# Side-chain swaps in a nanobody against an HxlR-type protein

The target is an HTH hxlR-type domain-containing protein from Bacillota.

Target sequence: MYLNEFDATMKLIQGKWKIMILYELYESKTVRFNELQKYIEKISHKTLTNQLRELEQDQLIQRKIFKEVPPHVEYSLTESGQSMIPVLDVICNWGLEHISHDKIQRLLCNEE

Starting nanobody, numbered sequentially along the chain: QVQLVESGGGMVQPGGSLRLSCAASGFTIRYHRMHWVRRAPGKGPEWVSTIKPLRGRKSYADSVEGRFTISRDNAKNTLYLQMNSLKPEDTALYYCAKEGLDPGLDEIDYWGQGTQVTVSS

The predicted pose of the binder on its target:
């Protein structure tokens, strides 16, 4: 099914958006859909919906429905999703050190 | 073993400045929400400031905003609080606090022993 450990791992987080979603959920712990869309500028509602479904199917995030009035939905990292962040942070910091920042549209791991 | 050790407190006149430090060990400060919390004599805990993991977005209580600055040095695994324009009302025992990663719990799981800040003429 997968060629190796790298193939399996990269397929969980591949694409333009999944890593950004995971980072924001780590920083904010739990967020609503609209908050997440605002934090990840330029992602469409449809795209974010699809990305969240895939991340949930891969057990990296969890979705919780609060049945209050009005009801709302929150997203957070699973234990598995949380454990991936330090790995991604190492990759991100390698990029900060080795790739010219003027070639990078948005820095995800830079300190403010 | 998680440890948080605060230092840098002392006596200072109103309008003065102090810089508090919190040396962390047993965990990586970059990956946790970190807080400064203070207790004035005979009072309960009062939240002062927070720094979020990773990018380090910061927040402050209204009473200190504009005067205090939270920061960290990830290489030294140390949290800081720069306190300027100190007032007698800032007199308190100042604690460094670590938040756990459980998304359903905004709970502090470890505290330091605290460092005393006294602002008086």
């Amino acid at each position: 099914m997968y060629l190796n450990e790298f193939d399996a791992t990269m397929k969980l987080i591949q694409g333009k958006w999944k890593i950004m979603i995971l980072y924001e959920l780590y920083e904010s712990k739990t967020v609503r859909f609209n908050e997440l869309q605002k934090y990840i500028e330029k992602i469409s509602h449809k795209t974010l919906t699809n990305q969240l479904r895939e991340l949930e199917q891969d057990q990296l995030i969890q979705r919780k429905i609060f049945k209050e009035v009005p009801p709302h939905v929150e997203y957070s990292l699973t234990e598995s999703g949380q454990s991936m962040i330090p790995v991604l942070d190492v990759i991100c910091n390698w990029g900060l050190e080795h790739i010219s920042h003027d070639k990078i549209q948005r820095l995800l791991c830079n300190e403010e | 073993q998680v440890q948080l050790v605060e230092s840098g407190g002392g006596m200072v006149q109103p309008g003065g400045s102090l810089r508090l430090s919190c040396a962390a060990s047993g965990f990586t400060i970059r990956y946790h929400r970190m807080h400064w919390v203070r207790r004035a004599p005979g009072k309960g805990p009062e939240w002062v400031s927070t720094i979020k993991p990773l990018r380090g977005r910061k927040s402050y209580a209204d009473s200190v905003e504009g005067r205090f600055t939270i920061s960290r040095d990830n290489a030294k695994n140390t949290l800081y609080l720069q306190m300027n324009s100190l007032k007698p009302e800032d007199t308190a025992l100042y604690y460094c606090a670590k938040e756990g990663l459980d998304p359903g719990l905004d709970e502090i799981d470890y505290w330091g022993q605290g460092t005393q800040v006294t602002v008086s003429s």

All structures and outcomes here are computed predictions, and none comes from an experiment.

## R55D

What happens when the binder's Arg55, in CDR2, becomes aspartate?

Result: The variant ranks far lower than the starting design, which remains the incumbent. Arg55 forms salt bridges with the target's Glu24 and Glu27, and the variant cannot be placed reliably. Aspartate probably turns that attraction into repulsion.

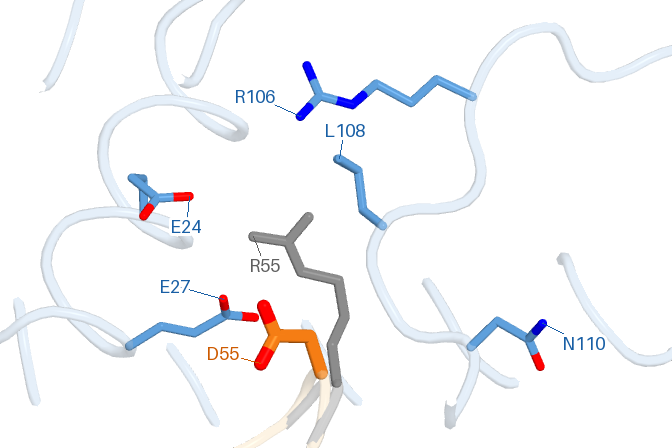
R55D laid onto the incumbent's pose near target Glu24, Glu27 and Arg106, with the old side chain gray, the new one orange and target residues blue. These views use one predicted model apiece and draw its polar contacts as dashes; only those that persist from model to model count as bonds in the text.

## P103I and D106R

How does CDR3 fare with isoleucine for Pro103 and arginine for Asp106?

Result: This is a much poorer predicted binder. In the incumbent, Pro103 rests against the target's Ser76 and Asp106 pairs with its Lys29. The variant has no dependable pose. Arginine may repel that lysine, or the loop may need proline's rigidity, but the effects cannot be separated.

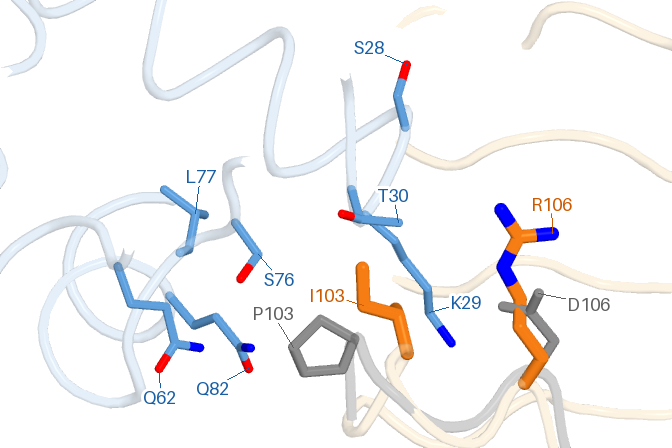
P103I and D106R laid onto the incumbent's pose near target Lys29 and Ser76.

## L101T

Does it matter if Leu101 in CDR3 becomes a smaller, polar threonine?

Result: The variant ranks about the same, so the incumbent stays. Leu101 hydrogen-bonds to the target's Gln82 through its backbone, and threonine also bonds to Gln82. Leucine's hydrophobic side chain seems to contribute little.

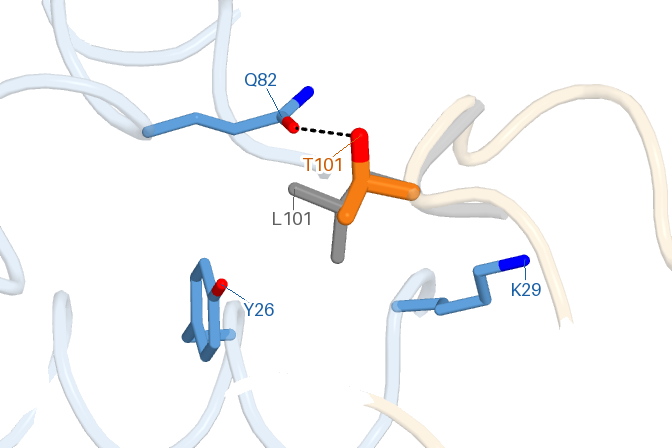
L101T with target Tyr26, Lys29 and Gln82.

## R30T

What follows when threonine replaces Arg30 in CDR1?

Result: The design ranks far lower. Arg30 makes salt bridges with the target's Asp89 and Glu111 and a hydrogen bond to its Cys109 backbone. With threonine, the binder's placement becomes uncertain. A short, neutral side chain probably cannot span these partners.

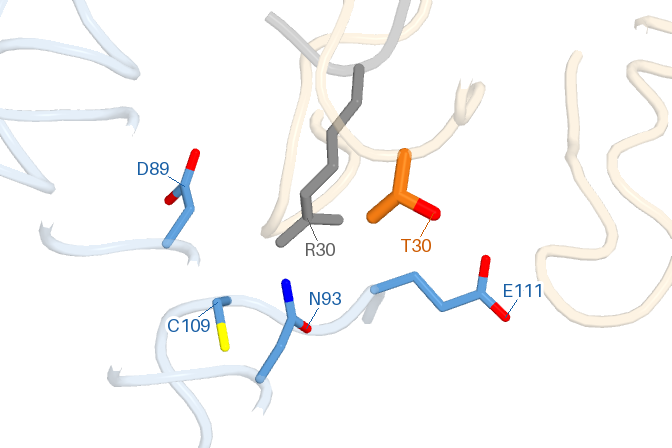
R30T with target Asp89, Cys109 and Glu111.

## L54V

What does shortening Leu54 in CDR2 to valine do?

Result: The ranking is essentially unchanged, and leucine is retained. Leu54 nestles among the target's Tyr23, Tyr26, Glu27 and Ile85. Valine keeps the tyrosines and trades the others for target Cys109, suggesting that this largely hydrophobic patch accepts a smaller nonpolar group.

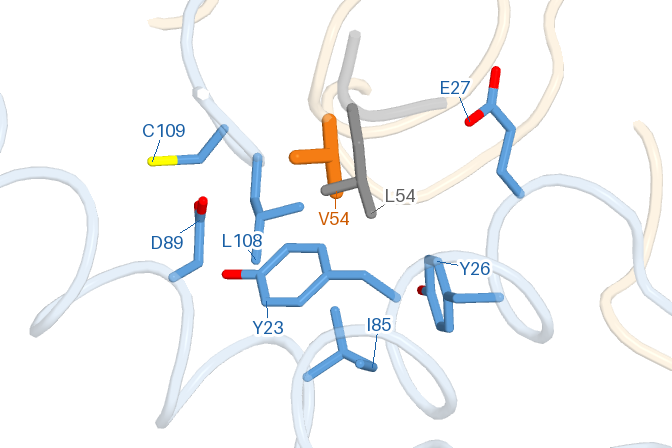
L54V with target Tyr23, Tyr26, Ile85 and Cys109.

## L54D

And if the same leucine becomes aspartate?

Result: A much poorer predicted binder emerges, with no trustworthy pose. Burying a charge against the target's Tyr23, Tyr26 and Ile85 is probably costly, especially beside its Glu27. Given valine's showing, polarity seems more to blame than size.

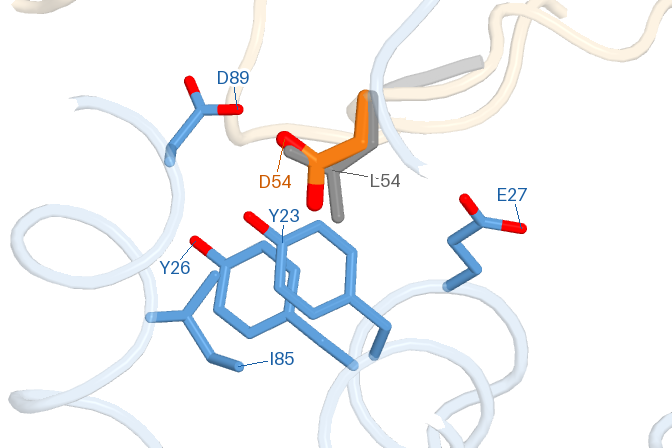
L54D laid onto the incumbent's pose near target Tyr23, Tyr26, Glu27 and Ile85.

## D106S

How does the design respond to serine in place of Asp106 in CDR3?

Result: It ranks higher and becomes the incumbent. The salt bridge to the target's Lys29 disappears, and serine only grazes that lysine. Meanwhile the binder's Arg33 gains a hydrogen bond to the backbone of target Glu27. That bond may help, and the salt bridge may have been worth little, as is common where water competes for the charges.

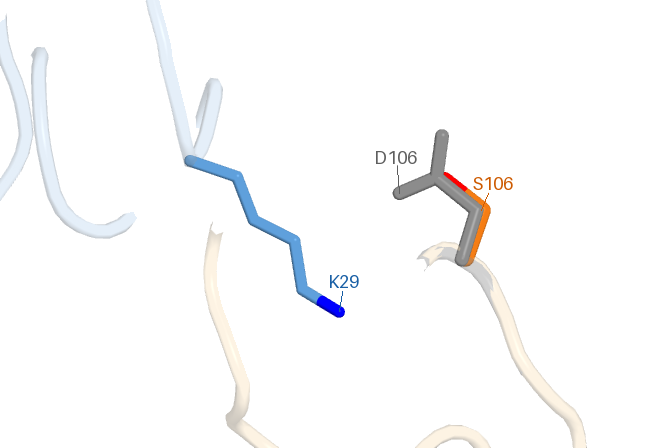
D106S with target Lys29.

## R30Y and P103K

What comes of pairing tyrosine at CDR1 position 30 with lysine at CDR3 position 103?

Result: The pair ranks far below the incumbent, and no reliable pose is found. The swaps remove the arginine that bridges the target's Asp89 and Glu111 and the proline that lies against its Lys29 and Ser76. Losing Arg30 could suffice, judging by R30T, but neither swap is tested alone.

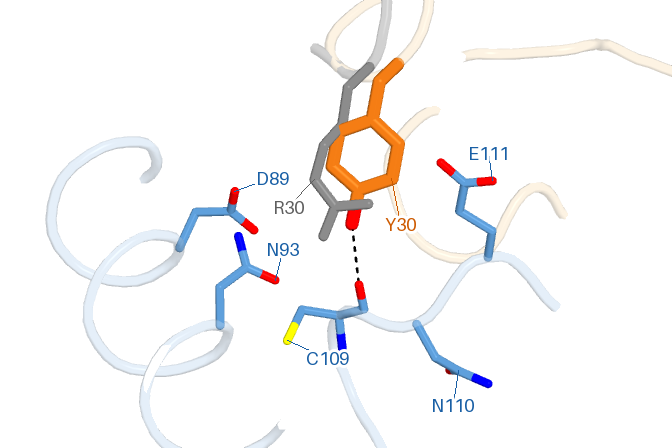
R30Y with target Asp89, Cys109 and Glu111.

## E99D and P103L

What if Glu99 shortens to aspartate while Pro103 becomes leucine, both in CDR3?

Result: The variant is a far poorer predicted binder. Glu99's salt bridge to target Lys29 and Pro103's packing both vanish, and neither new residue holds a lasting contact. The pose shifts, also separating the binder's Arg30 from target Glu111. Either swap, or both, could be responsible.

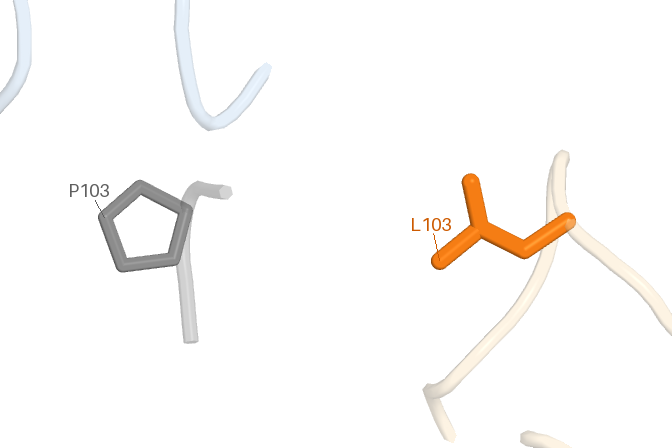
P103L, with the incumbent laid onto the variant's pose and no target residue near enough to draw.

## G104Y

What is the effect of replacing Gly104 in CDR3 with tyrosine?

Result: This is a better predicted binder, and it takes over as incumbent, with D106S retained. Glycine has no consistent contact, whereas tyrosine lies against the target's Lys64 and Phe66 and hydrogen-bonds to its Ser76. The gain probably comes from covering previously unused surface.

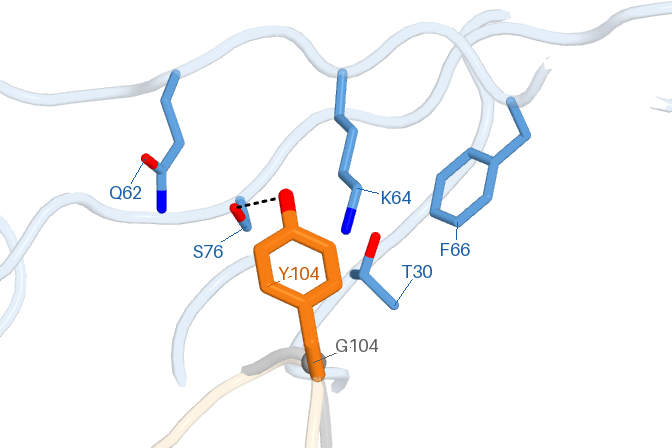
G104Y with target Lys64, Phe66 and Ser76.

## P53G and L54F

How does CDR2 fare with glycine for Pro53 and phenylalanine for Leu54?

Result: The variant ranks far lower. Pro53 sits against the target's Tyr26, while glycine merely brushes its Glu27. Phenylalanine keeps most of leucine's partners and adds target Asp89 and Cys109. A looser loop or an oversized ring could explain the drop, and this variant cannot say which.

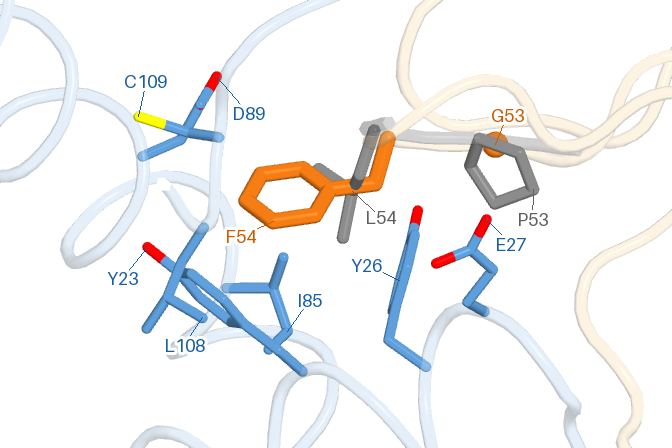
P53G and L54F with target Tyr23, Tyr26, Glu27 and Ile85.

## P103L and Y104G

What happens when Pro103 becomes leucine and its CDR3 neighbor Tyr104 returns to glycine?

Result: The design falls far below the incumbent. Leucine leaves the target's Lys29 and Ser76 for its Thr78 and Gln82, and glycine replaces none of tyrosine's contacts. Undoing G104Y presumably explains some of the loss, while leucine's share is unknown.

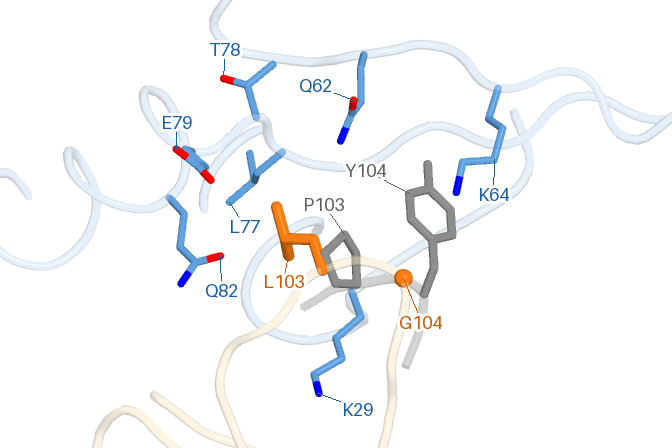
P103L and Y104G with target Lys29, Lys64, Thr78 and Gln82.

## Y104W

How does tryptophan compare with tyrosine at CDR3 position 104?

Result: The two rank about level, and tyrosine stays. The larger ring additionally reaches the target's Thr30, Gln62 and Glu74 but lacks the hydrogen bond to its Ser76. The binder's Arg55 also loses some contact with target Glu27. These gains and losses may cancel.

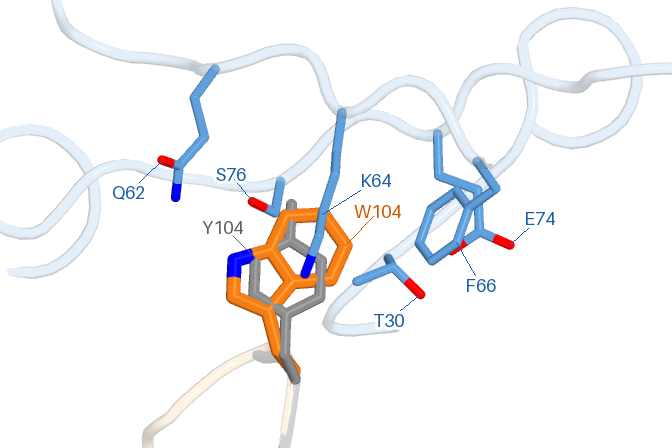
Y104W with target Thr30, Gln62, Lys64, Phe66, Glu74 and Ser76.

## R30N and K52N

What if asparagine replaces both Arg30 in CDR1 and Lys52 in CDR2?

Result: The swaps give a much poorer predicted binder. Asn30 only skims the target's Asp89, and arginine's salt bridges are gone. Lys52 has just a glancing contact with target Glu27 and Ser28, which Asn52 loses. Position 30 is the likelier cause, though it is not isolated here.

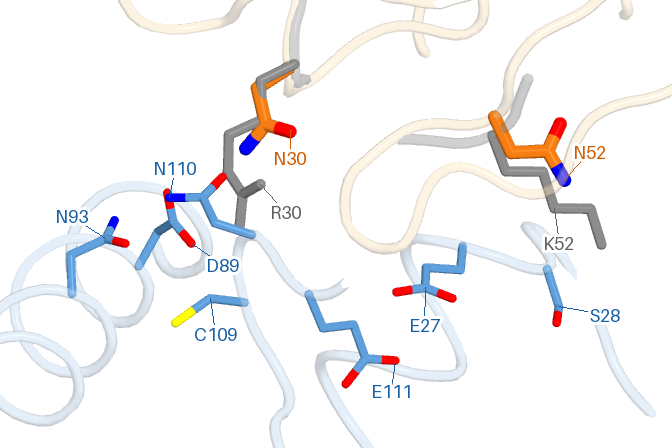
R30N and K52N with target Glu27, Ser28, Asp89 and Glu111.

## R33H and P103L

Where does a variant land with histidine for Arg33 in CDR1 and leucine for Pro103 in CDR3?

Result: It ranks lower. Histidine keeps arginine's hydrogen bond to the target's Glu27 backbone and leans on its Lys29. Leucine gives up Lys29 and meets target Ser76, Leu77 and Gln82. Elsewhere, the binder's Arg55 and Leu101 lose backbone hydrogen bonds, which may outweigh the new packing. Neither swap can be singled out.

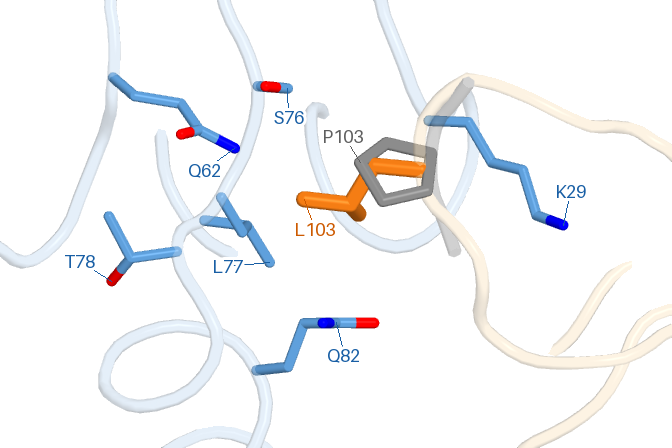
P103L with target Lys29, Ser76, Leu77 and Gln82.

## Y31D

What does aspartate do in place of Tyr31 in CDR1?

Result: This variant ranks far lower. Tyr31 lies across the target's Tyr26, Pro86 and Asp89 and hydrogen-bonds to the last. Aspartate retains only the backbone bond to Tyr26. Lost ring packing, perhaps with repulsion from Asp89, is the likely cause.

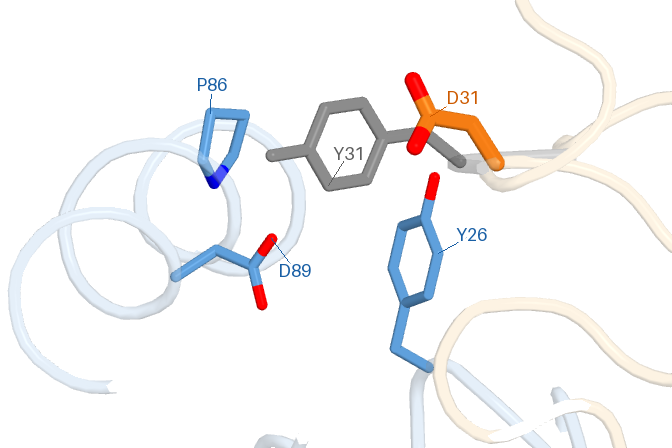
Y31D with target Tyr26, Pro86 and Asp89.

## G100I and L105S

How does CDR3 respond to isoleucine for Gly100 and serine for Leu105?

Result: The variant is a better predicted binder and becomes the incumbent. Ile100 loses glycine's backbone hydrogen bond to target Lys29, while Ser105 keeps leucine's. The binder's Ser106 gains a hydrogen bond to Lys29 and its Arg55 settles against target Glu112, though its Leu101 and Asp102 lose backbone bonds. The contacts do not clearly explain the gain, and neither swap can take sole credit.

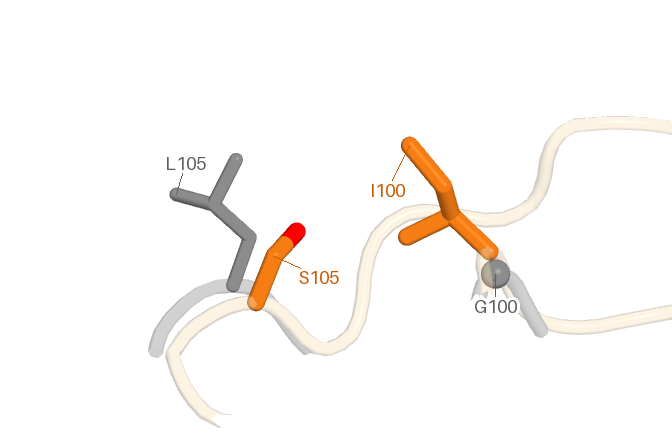
G100I and L105S, with no target residue near enough to draw.

## What this target wants from a binder

The best design overall carries G100I, G104Y, L105S and D106S, all in CDR3. It ranks far higher than the start, and its interface is predicted with confidence.

Final sequence: QVQLVESGGGMVQPGGSLRLSCAASGFTIRYHRMHWVRRAPGKGPEWVSTIKPLRGRKSYADSVEGRFTISRDNAKNTLYLQMNSLKPEDTALYYCAKEILDPYSSEIDYWGQGTQVTVSS

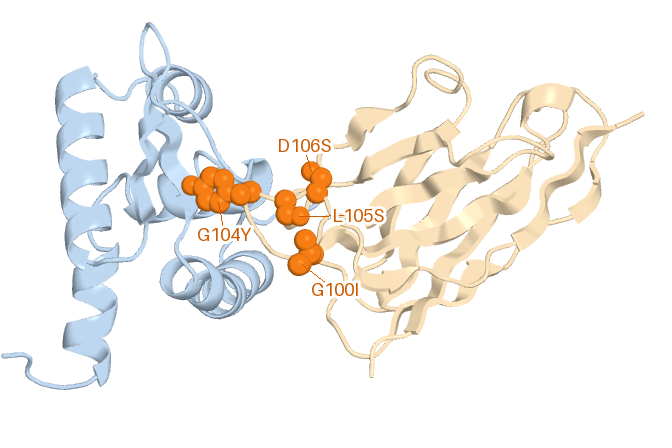
The final complex, with the target pale blue, the binder pale orange and side chains that differ from the start as orange spheres.

The predictions favor long, positive side chains facing the target's acidic residues. The binder's Arg30 pairs with target Asp89 and Glu111, and its Arg55 with target Glu27 and Glu112. Every variant lacking either arginine ranks far lower. The binder's Arg57 and Arg72 also form salt bridges, though neither is varied.

Around the target's Tyr23 and Tyr26, the predictions favor nonpolar packing: the ring of binder Tyr31, and leucine or valine at position 54. Near target Lys64 and Ser76, they favor an aromatic residue at binder position 104, with tyrosine and tryptophan about equal.

Beside the target's Lys29, the top-ranked binder keeps Glu99 and Pro103, and serine at 106 outranks aspartate. Ile100 and Ser105 are supported only as a pair, while position 101 accepts leucine or threonine.

The predictions argue against removing Arg30 and against aspartate at binder positions 31, 54 or 55. They also suggest caution in replacing Pro53, Glu99 or Pro103, although each of those swaps is seen only alongside another.